The target is a helix-turn-helix transcriptional regulator from Eubacteriales.

Target sequence: MENLQDTTINCPYMTMQRLLSGKWTLLILCYLRRGALRFSELMRYMPTLTQATLTKQLRKLENDDLIKRTIYPEVPPRVEYELTETGKELLPVLDTLGQFGMKYLSTHLNIKPEEICSDAGTMDCRCHAIKTK

Starting minibinder sequence: SKEKLKKIIEYARVAESSLKTAKYYLNLAIKAENNGDDEDKVDALYAASEEYVDIAKVFIKEIAKLLA

All structures and effects on binding here are computed predictions, and none is confirmed by experiment.

Q: A binder mutant has E to F at position 10, A to E at position 47 and E to M at position 62. The old residues touch target V75, K56 and P73, respectively. My budget only covers predicted gains in binding. Does it qualify?

A: It doesn't; predicted binding falls sharply, and the starting design remains the incumbent. No reliable complex emerges, so contacts cannot explain the drop.

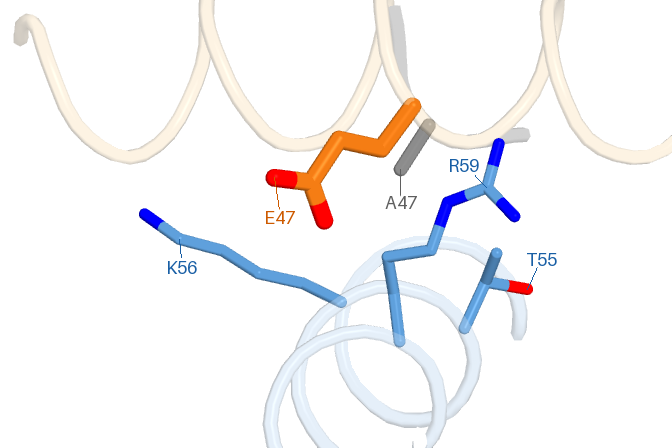
A to E at position 47, with the old side chain gray, the new one orange and target T55, K56 and R59 blue. Each close-up shows one of several predicted models, with close polar atoms joined by dashes; the text follows the consensus of the predictions, so the two can differ.

Q: Suppose you try V to T at position 14 and L to Y at position 45. Binder V14 rests on target V75 and P77, while L45 grazes target A52. What do you anticipate?

A: A predicted improvement, making this the incumbent. T14 keeps only the P77 contact, and Y45 sits against A52. Fuller packing there may help, though neither mutation is tested alone.

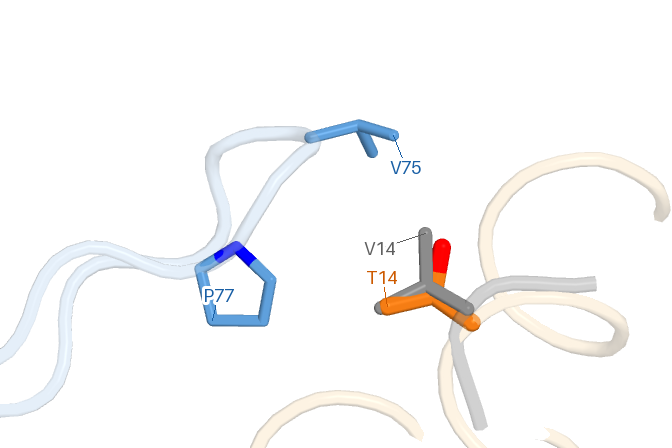
V to T at position 14, with target V75 and P77.

Q: Binder D40 forms a salt bridge with target K56, and binder A47 lies against the same lysine. What is the expected affinity change for D to Q at position 40 with A to K at position 47?

A: A large predicted decrease, with no dependable pose. Removing a negative charge and adding a positive one beside K56 plausibly turns attraction into repulsion. The incumbent stays.

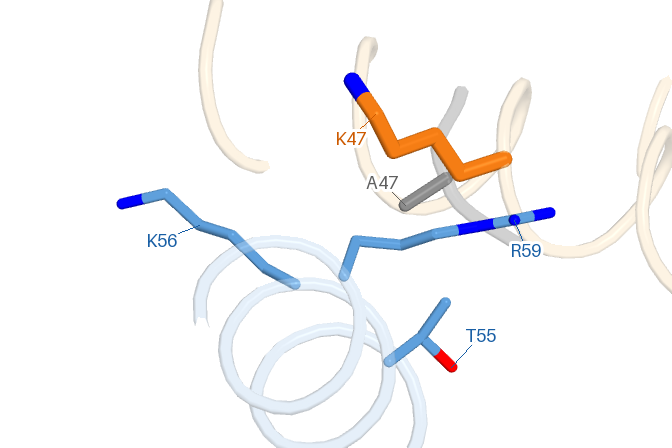
A to K at position 47, with target T55, K56 and R59.

Q: Binder S49 has no consistent target contact, and E50 pairs with target R59. Does S to G at position 49 with E to D at position 50 earn a place in my budget?

A: It doesn't; predicted binding is about flat, and neither mutation is kept. G49 also lacks a partner, while D50 still reaches R59, suggesting that the shorter acid is an adequate substitute.

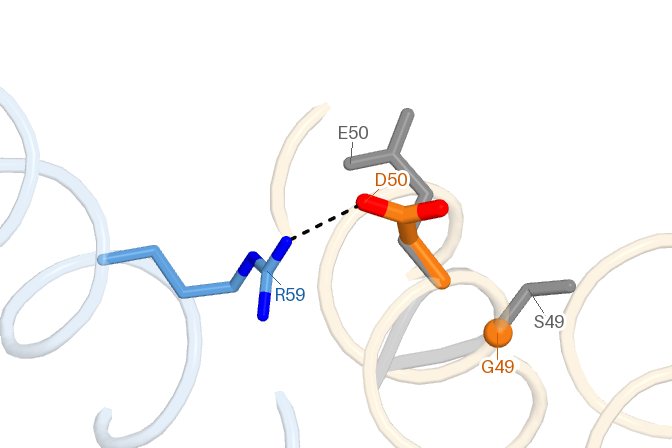
E to D at position 50 and S to G at position 49, with target R59.

Q: What would you anticipate from A to W at position 44 and A to E at position 47? Both binder alanines touch target K56, and A44 also meets target A52.

A: A steep decline in modelled binding, so the incumbent holds. W44 lies against target Q51, A52 and T55, while E47 touches T55 and pairs with target R59. Binder D43 loses K56, and binder Y45 and A48 lose A52. The bulky tryptophan may displace the helix from a surface that alanine lets it approach closely.

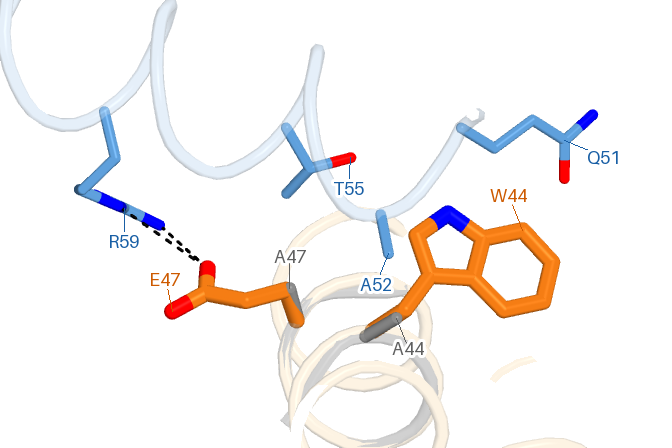
A to W at position 44 and A to E at position 47, with the old binder laid onto the new pose beside target Q51, A52, T55 and R59.

Q: What affinity change is expected for E to P at position 10 and E to Q at position 62? These binder glutamates contact target V75 and P73, respectively.

A: None to speak of is predicted, and the incumbent stays. P10 only brushes V75, while Q62 retains P73. Neither negative charge seems essential, which fits their nonpolar partners.

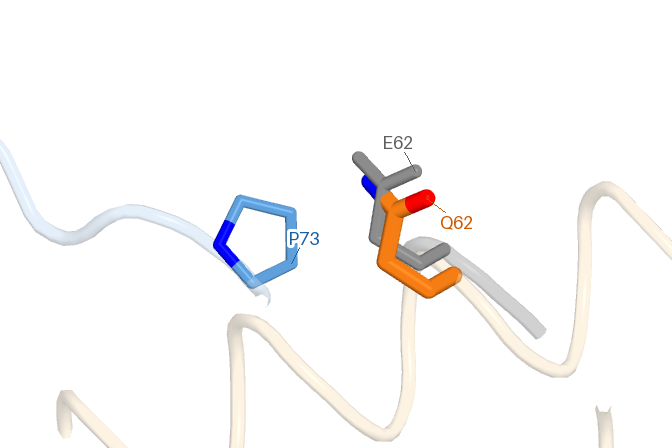
E to Q at position 62, with target P73.

Q: Take K to R at position 6, S to L at position 18 and Y to L at position 45. Binder K6 and S18 have no regular target partners, and Y45 rests on target A52. If I only pay for improvements, does this qualify?

A: It qualifies; predicted binding rises, and all three mutations enter the incumbent. R6 remains off the interface, L45 just grazes A52, and L18 now meets target P77. Hydrophobic leucine against the proline ring is a plausible source of the gain, though its effect is not isolated.

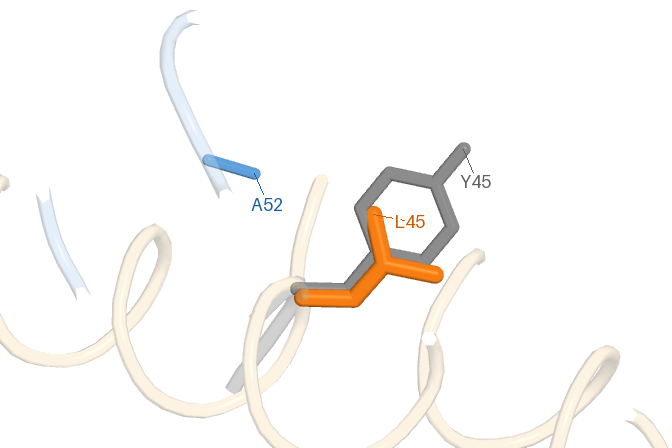
Y to L at position 45, with target A52.

Q: Binder T14 and L18 both touch target P77, and L45 skims target A52. What do you anticipate from T to N at position 14, L to F at position 18 and L to Y at position 45?

A: A large predicted decline, so none is kept. N14 touches target V75 instead, F18 stays on P77, and Y45 only skims A52. Binder Y11 loses V75, F59 loses target E74, and E51 loses a hydrogen bond to target Y81. The new shapes at positions 14 and 18 may unsettle the fit around the target's loop.

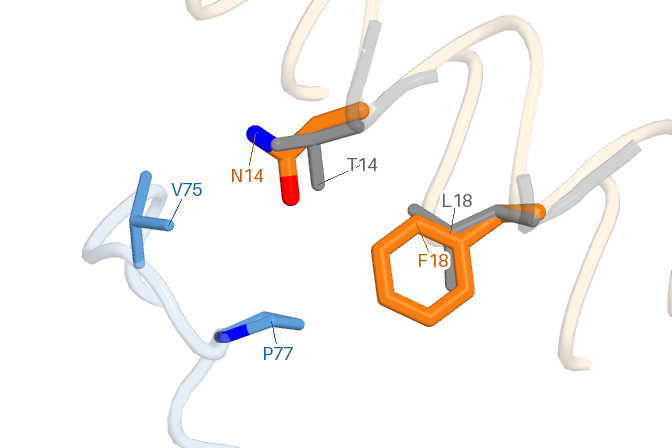
T to N at position 14 and L to F at position 18, with target V75 and P77.

Q: What is the expected affinity change for E to Y at position 10 and E to R at position 62, where the binder meets target V75 and P73, respectively?

A: A large computed decrease, leaving the incumbent in place. Y10 makes no lasting contact, while R62 still touches P73. These contacts do not explain so large a drop, since weakening the V75 contact is tolerated in the proline mutant.

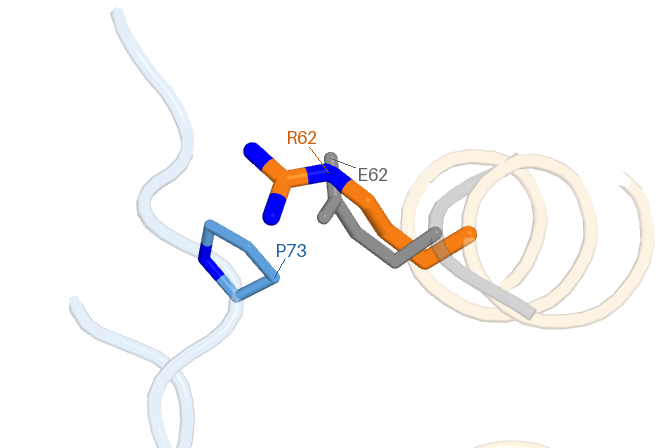
E to R at position 62, with target P73.

Q: Binder E10 sits against target V75, and A47 against target K56. Does E to F at position 10 with A to F at position 47 merit my budget?

A: It doesn't; predicted binding drops steeply, and the mutant is set aside. Its placement on the target is uncertain. A ring at position 47 might crowd K56, but F10 could also be responsible.

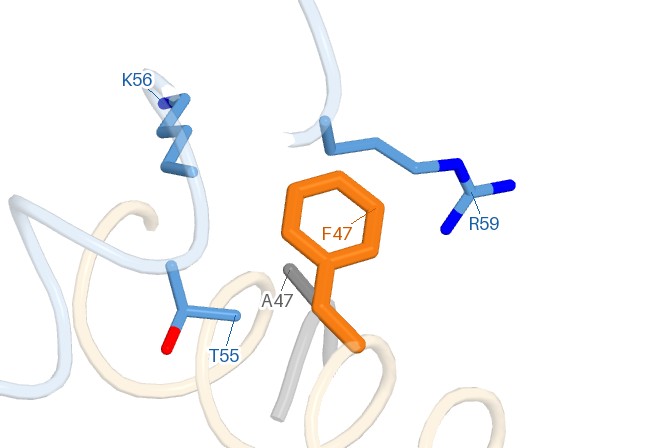
A to F at position 47, with target T55, K56 and R59.

Q: If you try A to F at position 44 and L to F at position 45, what follows? Binder A44 contacts target A52 and K56, while L45 brushes A52.

A: A marked decline in predicted binding, and the incumbent stands. F44 meets target Q51, A52 and T55, and F45 has no stable partner. Binder D43 and A47 lose K56, and T14 loses target P77. The resemblance to the tryptophan mutant suggests that bulk at position 44 shifts the binder.

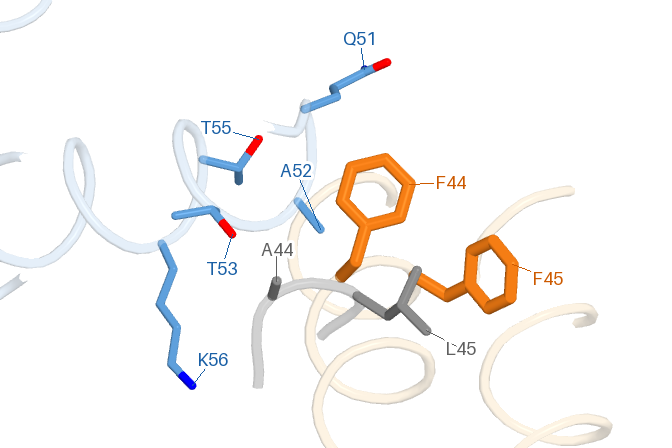
A to F at position 44 and L to F at position 45, with target Q51, A52, T53, T55 and K56.

Q: Binder S17 has no steady partner. E51 lies against target T55 and R69, forms salt bridges with target R59 and R69, and hydrogen-bonds to target Y81. How is affinity expected to change with S to E at position 17 and E to M at position 51?

A: It is predicted to decrease, so neither mutation is kept. E17 stays off the interface, and M51 touches target F39, T55 and V79. That packing probably cannot repay the lost salt bridges and hydrogen bond.

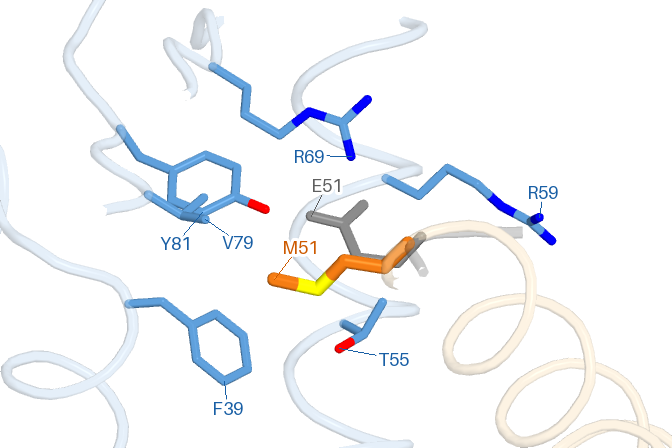
E to M at position 51, with target F39, T55, R59, R69, V79 and Y81.

Q: Consider L to A at position 18, L to I at position 45 and E to H at position 62. The old binder residues touch target P77, A52 (lightly) and P73, respectively. Does this qualify for my budget?

A: It doesn't; modelled binding is far weaker, and the incumbent remains. There is no trustworthy pose to inspect. Alanine may be too short to cover P77, though the other mutations could contribute.

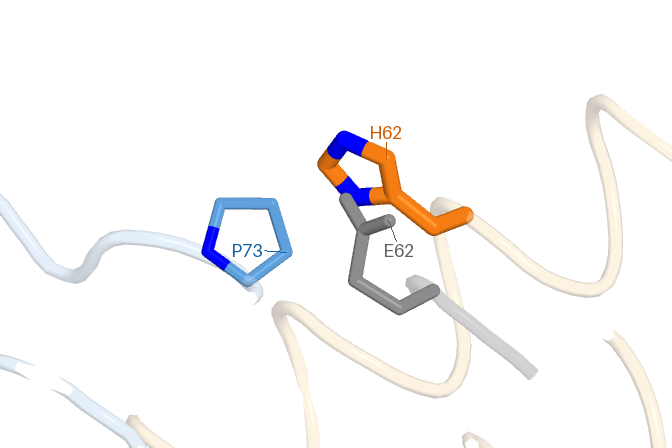
E to H at position 62, with target P73.

Q: Binder L18 contacts target P77, I55 sits among target I71, P77 and V79, and E62 meets target P73. What would you anticipate from L to Y at position 18, I to A at position 55 and E to Y at position 62?

A: A severe predicted decline, so nothing carries forward. The complex cannot be modelled reliably. Trimming I55 plausibly hollows out the hydrophobic contact, and the tyrosines may fit poorly beside it.

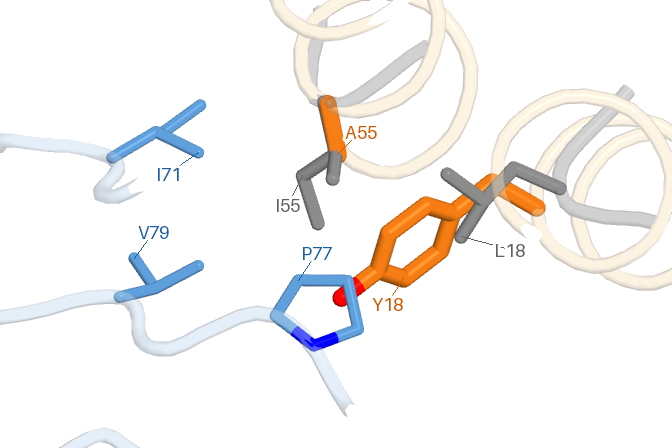
I to A at position 55 and L to Y at position 18, with target I71, P77 and V79.

Q: What affinity change is expected for T to V at position 14, E to D at position 51 and E to R at position 62? Binder T14 touches target P77, E51 engages target T55, R59, R69 and Y81, and E62 touches target P73.

A: A large predicted decrease; the incumbent is unchanged. V14 meets target V75 and P77, and R62 keeps P73. D51 retains T55 and both salt bridges but loses the Y81 bond and its packing against R69, probably because it is shorter. Binder L18 loses P77, although D43 gains a salt bridge to target K56. R62 may share the blame, as both mutants carrying it fare badly.

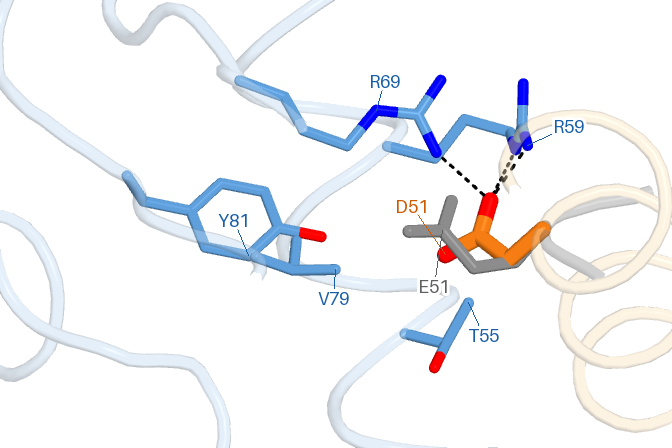
E to D at position 51, with target T55, R59, R69, V79 and Y81.

Q: Binder K41 makes no consistent target contact, and E50 has a salt bridge to target R59. On a budget reserved for gains, does K to D at position 41 with E to D at position 50 qualify?

A: It qualifies; predicted binding goes up, and this becomes the incumbent. D41 has no regular partner, D50 only grazes R59, and binder D40 gains a backbone hydrogen bond to target K56. Since the earlier D50 mutant is about neutral, the charge reversal at position 41 may be what helps against this positive surface, though it is not tested alone.

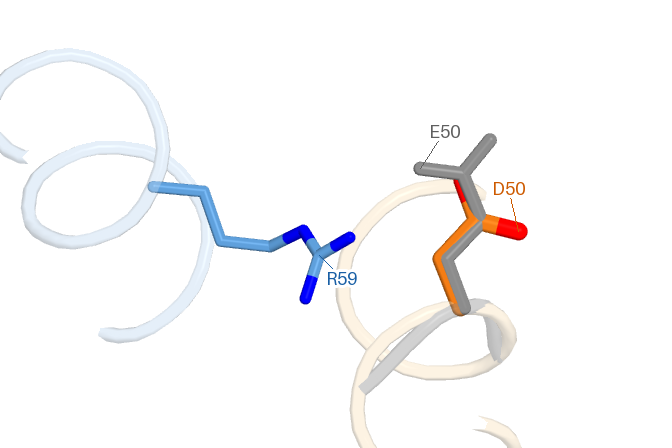
E to D at position 50, with target R59.

This incumbent is the best design overall, with a confidently modelled interface and far better predicted binding than the start. It carries K to R at position 6, V to T at position 14, S to L at position 18, K to D at position 41 and E to D at position 50.

Final sequence: SKEKLRKIIEYARTAESLLKTAKYYLNLAIKAENNGDDEDDVDALYAASDEYVDIAKVFIKEIAKLLA

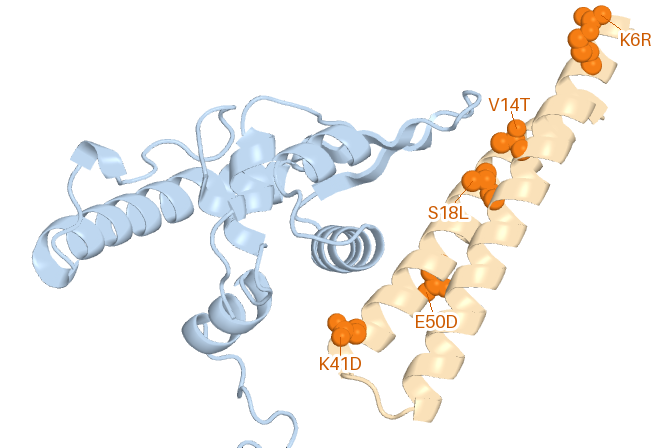
The final complex, with the target pale blue, the binder pale orange and side chains that differ from the start as orange spheres.

The predictions favor a binder that presents acids to the target's basic residues: D40 to target K56, and E51 and D54 to target R59 and R69. Glutamate at position 51 also reaches target Y81. Small alanines at binder positions 44, 47 and 48 fit closely against target A52 and K56, while binder Y52 hydrogen-bonds to target Q51.

They also favor hydrophobic cover for target I71, P73, P77 and V79, supplied by binder L18, I55, V58 and F59, with T14 on target P77 and Y11 on target V75. The warnings all come from combined mutations, but the predictions argue against aromatic bulk at position 44, larger residues at 47, added positive charge near target K56, replacing E51, shrinking L18 or I55, and aromatic residues at 10 or arginine at 62.